# Reading an antibody interface on CsgC

A lysine projects from a strand of the curli assembly protein CsgC, offering a binder both a charged tip and a long hydrocarbon stem. Around it lie the strands and loops that formed the site for this series of antibody Fv designs.

Target sequence: MHTLLLLAALSNQITFTTTQQGDIYTVIPQVTLNEPCVCQVQILSVRDGVGGQSHTQQKQTLSLPANQPIELSRLSVNISSEDSVKIIVTVSDGQSLHLSQQWPPSAQ

Starting Fv: VH: QVQLVQSGAEVKKPGASVKVSCKASGYIFILYNINWVRQAPGQGLEWMGDIDPASGNTMYDKKFQGRVTMTRDTSISTAYMELSRLRSDDTAVYYCARSRPIDPGAGSMDVWGQGTTVTVSS VL: DIQMTQSPSFLSASVGDRVTITCRASQGISKNLAWYQQKPEKAPKRLIYAADKLTSGVPSRFSGSGSGTEFTLTISSLQPEDFATYYCQQYYSFPLTFGQGTKLEIK

The two are predicted to dock like this:
Amino acid sequence: MHTLLLLAALSNQITFTTTQQGDIYTVIPQVTLNEPCVCQVQILSVRDGVGGQSHTQQKQTLSLPANQPIELSRLSVNISSEDSVKIIVTVSDGQSLHLSQQWPPSAQ
Amino acid sequence: QVQLVQSGAEVKKPGASVKVSCKASGYIFILYNINWVRQAPGQGLEWMGDIDPASGNTMYDKKFQGRVTMTRDTSISTAYMELSRLRSDDTAVYYCARSRPIDPGAGSMDVWGQGTTVTVSS
Amino acid sequence: DIQMTQSPSFLSASVGDRVTITCRASQGISKNLAWYQQKPEKAPKRLIYAADKLTSGVPSRFSGSGSGTEFTLTISSLQPEDFATYYCQQYYSFPLTFGQGTKLEIK
């Protein structure tokens, strides 16, 4: 008896895993691709709060495998009630693939 | 410091459109949502929708869907609300107001513009 | 849509009085409630967020309480400048909705 397992193709997407302890957020952007990619990955972090403003940008070219979530970074951010933060992640192959997602997500 | 400054009063005829601007200063524009809230004479506050300036994503109250468009220009830290096919009951003061996109207080409006009076009359 | 109902709609009180305004949500909203003060010809000003957190710069005579469906705004000692209309607002779900308002007159 031969059992056939059908694997559903994953859609190309950027997702975030978030954990929180008090005001400290750990944010882990991940990408899932349905085909391998040598892609540029950009991570822009923007903060505004009582302590001032900050901007950071990371840009890397990564060889990304298909059909599994790949952790792109691990960000630890302190966000009090007087702060606001956005993390914007883009993944592009310079051709037809262009993914962009933000944390926190836009309202539903 | 943190400030939202709106465009001036408008007088419109029924069937026309109006576009109200809201210029932000004193904070990083893309980090806060911009809400549009209106108030008819002698009436309460009515939420129309919001925009996330970072993504351009919008959420509209279904009462205004099809007639309202919210946009922004991040290069000049300005949000816009356009309302089309105006009726006399669209006569109101229109406010922009910012909100944090994350708790606590996500969706409450901590800074408001001065308001823009739109009068729709024949 | 979540309906927000304020009580009373009108209130007349004297300087120095303790004033309580209530707001009831048509379904549970946890602590996702804000209170606003609006003076004639002015934009609203947020007093309270997260049901009980005071906005920076708001006088300590203002306080909020509640969770779920029932919320109160309290002014512990009414001042002449507190003549205004007060609104509650839920931000638990879209569309965001306001109470109908409570007009406070000072005598």

Every structure and every effect on binding described here was computed by a predictive model, not measured. Residues marked heavy or light belong to the antibody and are numbered sequentially along each chain. Each design was made from the best one so far, called the parent, and compared with it.

## 1. Heavy Ile28 and Ser55

The first design changed heavy isoleucine 28 to alanine and heavy serine 55 to asparagine. The isoleucine had rested against target Val46, Asp48 and Gln53, with a backbone hydrogen bond to Asp48, while the serine had hydrogen-bonded to target Ser106.

Computed binding held steady, and the parent stayed. Alanine gave up only the Val46 contact and asparagine still bonded to Ser106, which probably explains the tolerance.

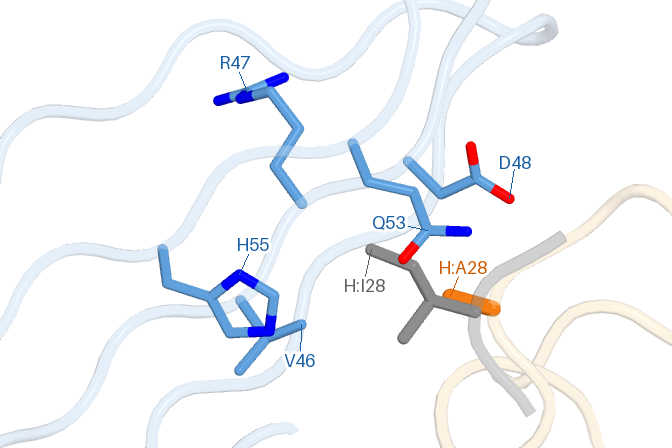
Heavy isoleucine 28 (old side chain, gray) to alanine (new, orange), with target residues including Val46, Asp48 and Gln53 in blue. In every panel, a dashed line is a polar contact in that particular model; the text counts only contacts that most of the models share.

## 2. Heavy Tyr32 and Pro104

Changing heavy tyrosine 32 to asparagine and heavy proline 104 to serine replaced rings that had touched target Ser84 and Ser81, respectively.

The pair was predicted to destabilize the complex. No reliable arrangement emerged, so lost ring packing is only a possible cause, and neither edit can be singled out.

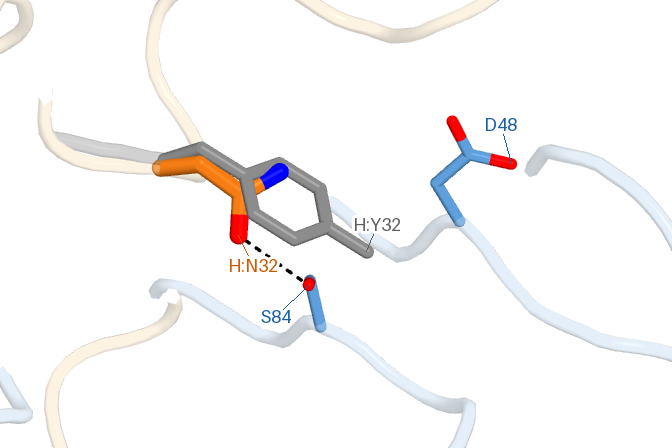
Heavy tyrosine 32 to asparagine, with target Asp48 and Ser84.

## 3. Heavy Tyr32 and Asp52

Next came heavy tyrosine 32 to arginine and heavy aspartate 52 to glycine. The tyrosine had met target Ser84; the aspartate had formed a salt bridge with target Lys86 and hydrogen bonds with Gln102 and Ser106.

Computed binding went down sharply, and the antibody's placement was uncertain. Removing the lysine's charge partner while adding a positive charge may have made a poor electrostatic match.

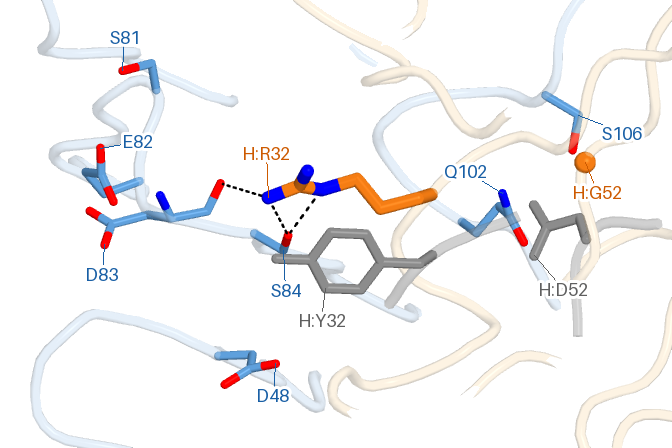
Heavy tyrosine 32 to arginine and aspartate 52 to glycine, with target Ser84, Gln102 and Ser106.

## 4. Heavy Asn57

A single edit, heavy asparagine 57 to isoleucine, replaced a side chain that had both touched and hydrogen-bonded to target Ser106.

Computed binding went up, and this design became the parent. Isoleucine lay against Ser106 without the bond, and heavy Asp52 now also pressed against that serine. With other hydrogen-bond partners available, Ser106 may have benefited more from nonpolar cover.

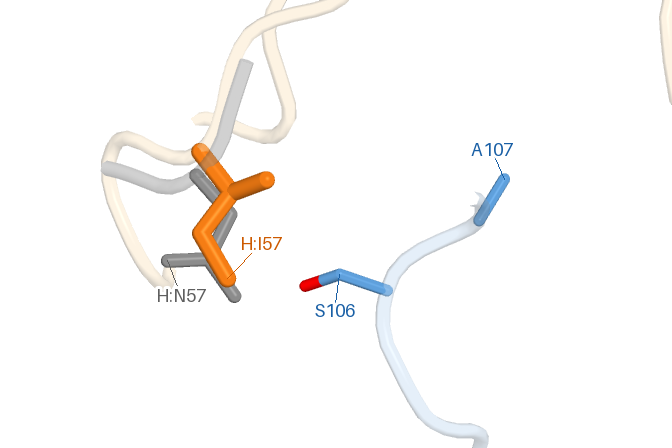
Heavy asparagine 57 to isoleucine, with target Ser106 and Ala107.

## 5. Heavy Ile57

The same neighbor of target Ser106 changed again, from heavy isoleucine 57 to valine.

The edit was predicted to stabilize the complex further and was carried forward. Valine touched the same serine, so the contacts do not explain the gain; perhaps the shorter branch fitted more easily.

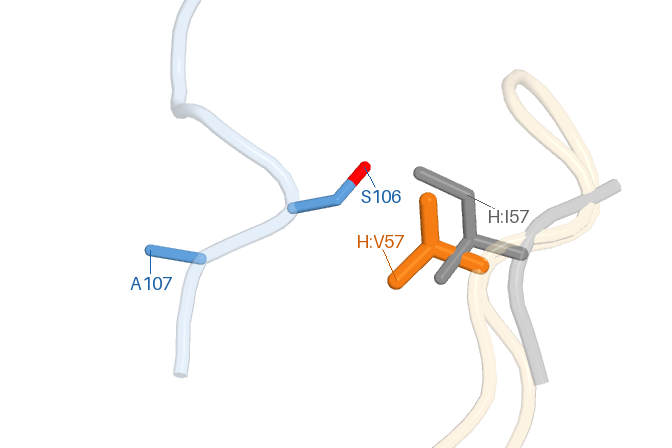
Heavy isoleucine 57 to valine, with target Ser106 and Ala107.

## 6. Heavy Leu31

This design changed heavy leucine 31 to tyrosine. The leucine had nestled against two target strands, Val46 to Asp48 and Ser84 to Lys86, with a backbone hydrogen bond to Ser84.

Computed binding fell steeply, leaving no dependable structure. A long, rigid ring was probably too much for the space that leucine filled.

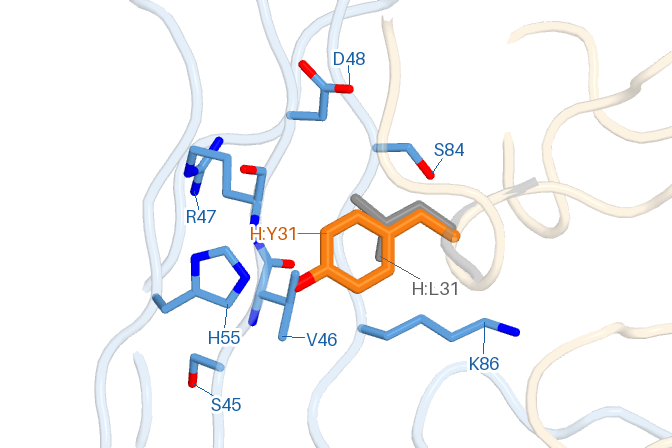
Heavy leucine 31 to tyrosine, overlaid on the parent's pose, with target Val46, Asp48, Ser84 and Lys86.

## 7. Heavy Ile28

Changing heavy isoleucine 28 to threonine put a hydroxyl where hydrocarbon had met target Val46, Asp48 and Gln53.

Predicted stability was essentially unchanged, and the edit was not kept. Threonine preserved the backbone bond and added hydrogen bonds to Asp48 and Gln53. Such bonds replace ones to water, so they may only have offset the lost packing.

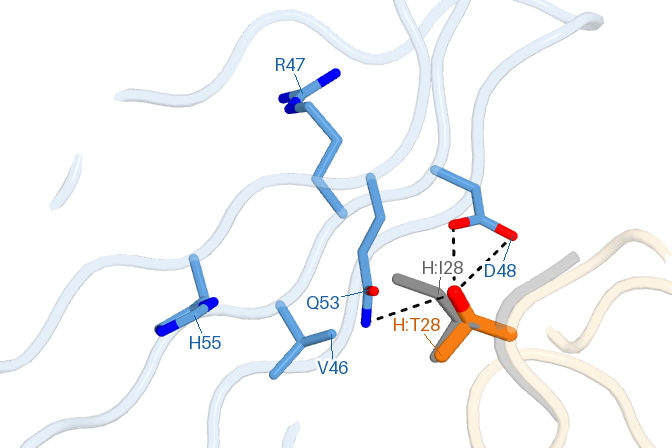
Heavy isoleucine 28 to threonine, with target Val46, Asp48 and Gln53.

## 8. Heavy Ser55

The edit of heavy serine 55 to lysine replaced a hydrogen-bond partner of target Ser106.

Computed binding went down. Lysine instead lay along target Gln102 and bonded to the backbone of Ser100. Since the tolerated asparagine had kept the Ser106 bond, a short polar residue seems better suited here.

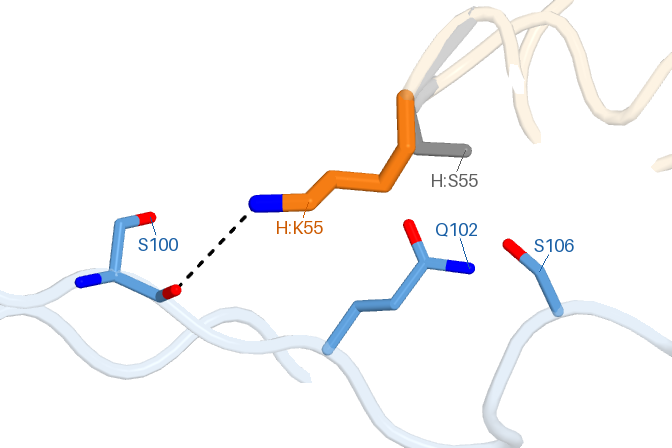
Heavy serine 55 to lysine, with target Ser100, Gln102 and Ser106.

## 9. Heavy Leu31 and Tyr32

Here the edits were heavy leucine 31 to isoleucine and heavy tyrosine 32 to leucine. Both old residues had touched target Ser84, with the leucine also spanning the Val46 and Lys86 strands.

The prediction was a less stable complex. Heavy Ile31 lacked the Lys86 contact and the backbone bond to Ser84, and heavy Leu32 only grazed Ser84. Either loosening could have outweighed the hydrogen bonds gained elsewhere.

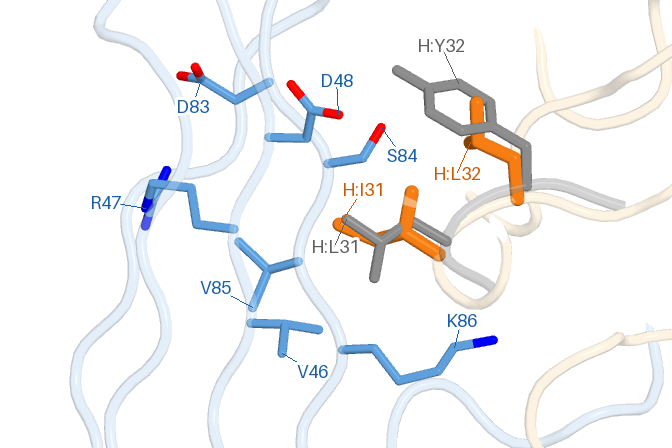
Heavy leucine 31 to isoleucine and tyrosine 32 to leucine, with target Val46, Ser84 and Lys86.

## 10. Heavy Ile102 and Asp103

In the third heavy-chain binding loop, isoleucine 102 to phenylalanine was paired with aspartate 103 to glycine. The isoleucine had contacted target Ile79 and Pro104, and the aspartate had made a backbone hydrogen bond with target Tyr25.

Computed binding dropped a long way. Phenylalanine reached all those target residues, but glycine held no lasting contact, and heavy Pro101 left target Pro104. Extra bulk, extra flexibility or both may have unsettled the loop.

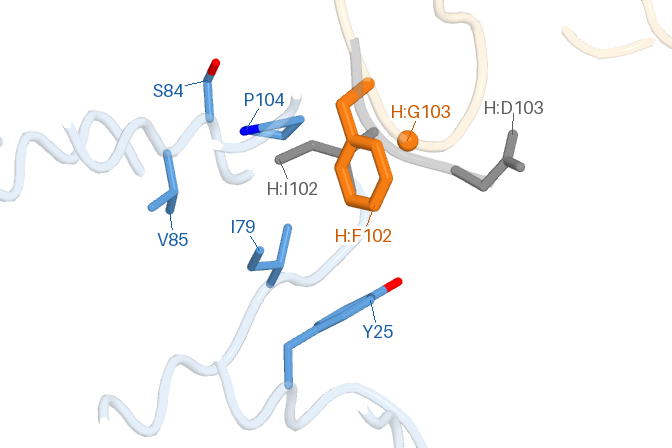
Heavy isoleucine 102 to phenylalanine and aspartate 103 to glycine, with target Tyr25, Ile79 and Pro104.

## 11. Heavy Arg100

This design changed heavy arginine 100 to tyrosine. The arginine had leaned on target Ser81 and hydrogen-bonded to the backbone of Ser80 and Asp83.

The edit was predicted to destabilize the complex severely, and no trustworthy placement was found. Arginine can donate hydrogen bonds to several backbone carbonyls at once, which tyrosine presumably could not imitate.

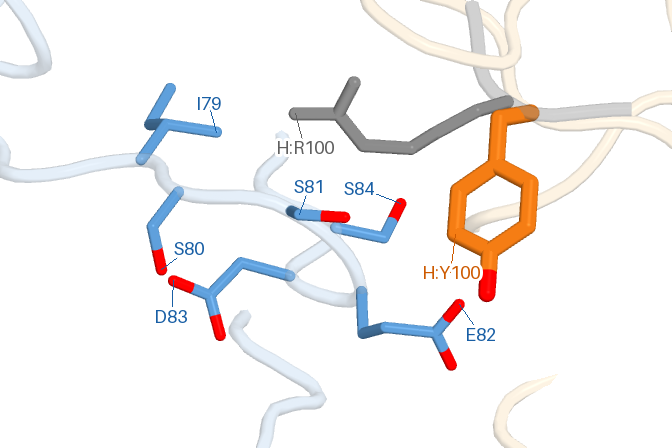
Heavy arginine 100 to tyrosine, with target Ser80, Ser81 and Asp83.

## 12. Heavy Asp103

Changing heavy aspartate 103 to phenylalanine revisited the residue joined to target Tyr25 by a backbone hydrogen bond.

Computed binding declined. The ring met target Pro104, but the Tyr25 bond vanished, heavy Pro101 lost that same proline, and heavy Ile28 lost target Asp48. The new contact apparently came at the expense of existing ones.

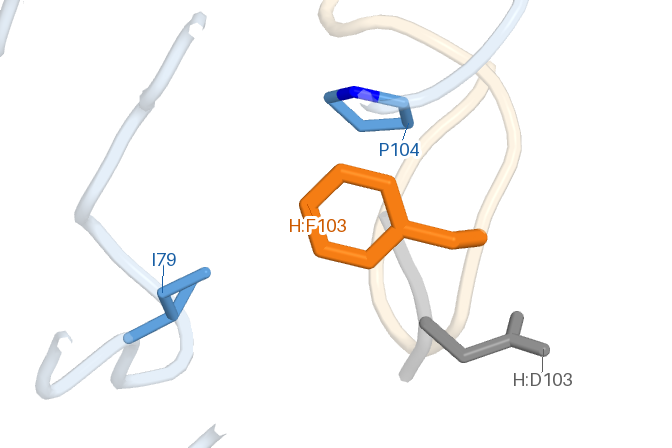
Heavy aspartate 103 to phenylalanine, with target Ile79 and Pro104.

## 13. Heavy Leu31 and Pro101

Heavy leucine 31 to histidine was combined with heavy proline 101 to tyrosine. The leucine had bridged the target's Val46 and Lys86 strands, and the proline had sat against target Pro104.

A large fall in computed binding followed, with the arrangement unresolved. A polar ring may have suited the leucine's niche poorly, or the loop may have needed proline's stiffness.

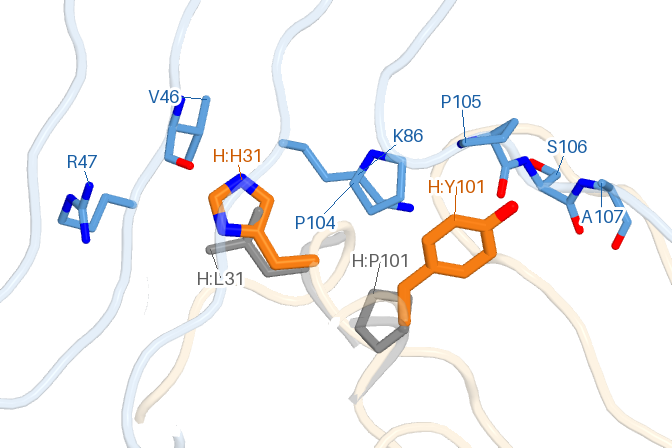
Heavy leucine 31 to histidine and proline 101 to tyrosine, overlaid on the parent's pose, with target Val46, Lys86 and Pro104.

## 14. Heavy Ile30 and Ala54

Two side chains grew, heavy isoleucine 30 to tryptophan and heavy alanine 54 to leucine. The isoleucine had just brushed target Lys86 and Ile88, while the alanine had touched Lys86.

Computed binding rose, and both edits passed into the new parent. Tryptophan covered target Val46, Lys86 and Ile88, with a backbone bond to Lys86; leucine reached Lys86, Ile88 and Gln102. The pair plausibly buried more nonpolar surface around the lysine's stem.

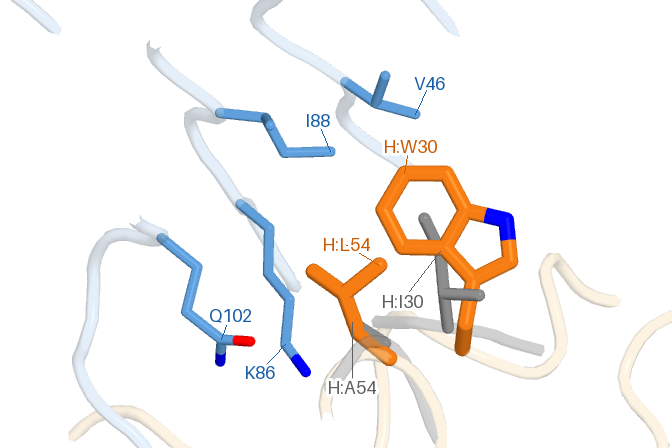
Heavy isoleucine 30 to tryptophan and alanine 54 to leucine, with target Val46, Lys86, Ile88 and Gln102.

## 15. Heavy Tyr27

The edit of heavy tyrosine 27 to aspartate altered a residue in only glancing contact with target Asp48.

It was predicted to destabilize the complex greatly. The new carboxylate sat close to Asp48, and heavy Ile28 lost its backbone bond there. Repulsion between like charges is the likely cause, despite new hydrogen bonds elsewhere.

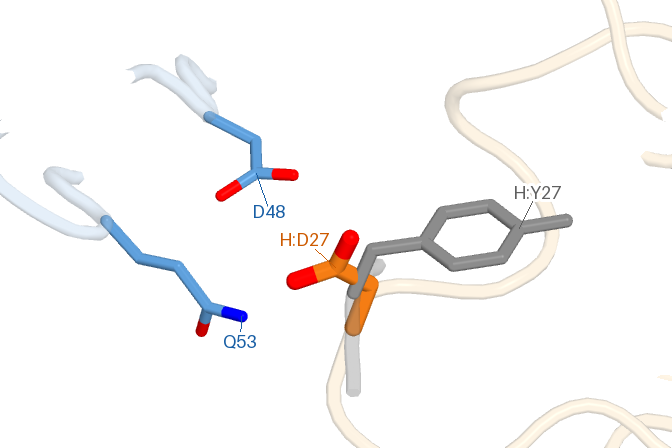
Heavy tyrosine 27 to aspartate, with target Asp48 and Gln53.

## 16. Heavy Trp30

Returning heavy tryptophan 30 to isoleucine removed the ring lying over target Val46, Lys86 and Ile88.

Computed binding scarcely moved, so the parent kept tryptophan. Isoleucine retained only the backbone bond to Lys86, while heavy Ile28 regained Val46. This points to heavy Leu54, still present, as the main source of the gain in design 14.

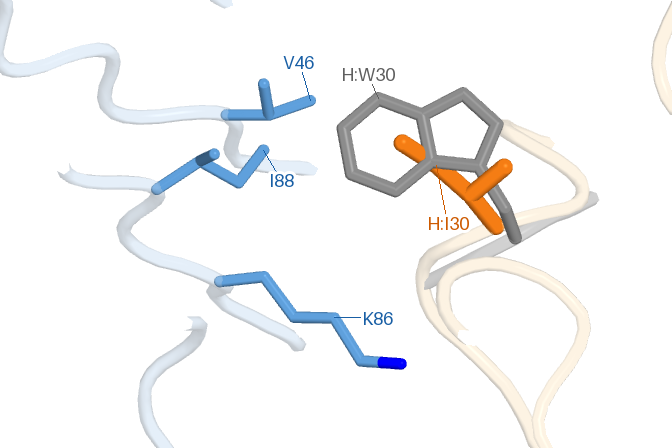
Heavy tryptophan 30 to isoleucine, with target Val46, Lys86 and Ile88.

## 17. Heavy Ile28 and Ile102

This design changed heavy isoleucine 28 to asparagine and heavy isoleucine 102 to valine. The former had touched target Asp48 and Gln53, the latter target Tyr25, Ile79, Val85 and Pro104.

Computed binding went far down. Asparagine kept its position's contacts, but valine met only target Trp103 and Pro104, and heavy Leu31 lost its packing against Ser84. Withdrawal from the hydrophobic patch seems the likelier cause, although the valine was never tested alone.

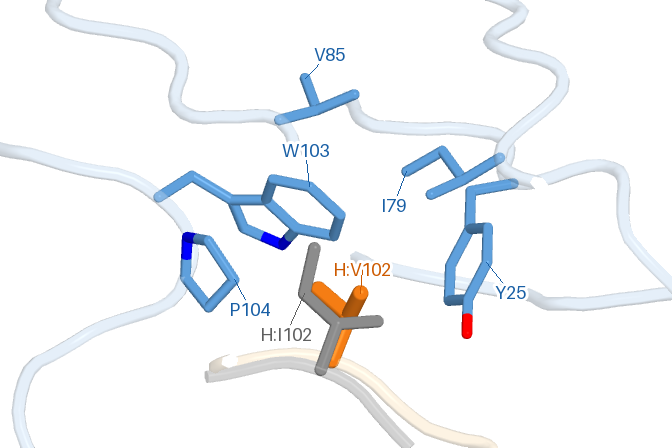
Heavy isoleucine 102 to valine, with target Tyr25, Ile79, Val85, Trp103 and Pro104.

## 18. Heavy Arg100 and light Tyr49

Heavy arginine 100 to glutamate accompanied light tyrosine 49 to leucine, a framework edit. Both old residues had touched target Ser81, the tyrosine hydrogen-bonding to it and the arginine to the backbone of Ser80 and Asp83.

Strong destabilization was predicted, with no credible structure to inspect. Neither new side chain normally donates hydrogen bonds, so the hold on this target loop may have been lost.

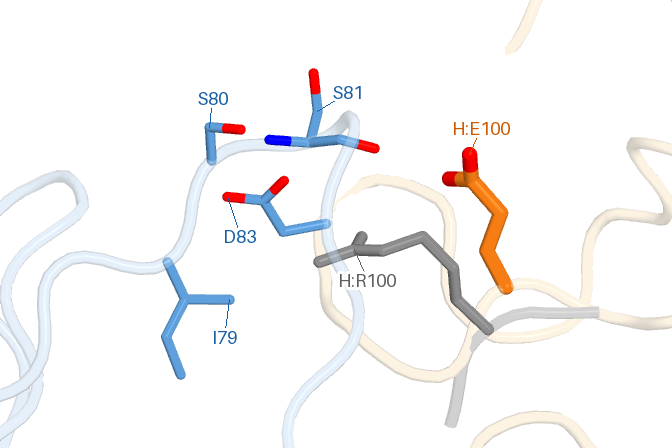
Heavy arginine 100 to glutamate, overlaid on the parent's pose, with target Ser80, Ser81 and Asp83.

## What the predictions favor

Design 14 was the best overall, with computed binding far above that of the start. It carried heavy isoleucine 30 to tryptophan, alanine 54 to leucine and asparagine 57 to valine.

Final Fv: VH: QVQLVQSGAEVKKPGASVKVSCKASGYIFWLYNINWVRQAPGQGLEWMGDIDPLSGVTMYDKKFQGRVTMTRDTSISTAYMELSRLRSDDTAVYYCARSRPIDPGAGSMDVWGQGTTVTVSS VL: DIQMTQSPSFLSASVGDRVTITCRASQGISKNLAWYQQKPEKAPKRLIYAADKLTSGVPSRFSGSGSGTEFTLTISSLQPEDFATYYCQQYYSFPLTFGQGTKLEIK

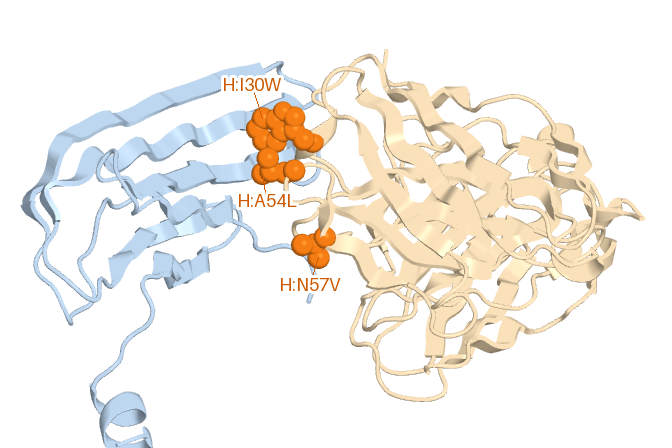
The final complex, with the target pale blue, the antibody pale orange and side chains that differ from the start as orange spheres.

Around target Lys86, the predictions favored a charge partner with nonpolar neighbors: heavy Asp52, Leu31 and Leu54. Beside target Ser106, they preferred a short polar residue at heavy 55 and a compact hydrophobic one at heavy 57. Heavy Arg100 supplied hydrogen bonds to the target backbone, and heavy Ile102 fitted the patch around target Tyr25 and Ile79, supported by heavy Asp103. The case for heavy Asp52 and Ile102, like that for heavy Tyr32, Pro101 and Pro104 and light Tyr49, rested on modelled contacts and paired edits.

Heavy positions 28 and 30 were more forgiving. The predictions argued against a negative charge beside target Asp48, a bulky ring at heavy 31 or 103, a lysine at heavy 55, and giving up the arginine at heavy 100.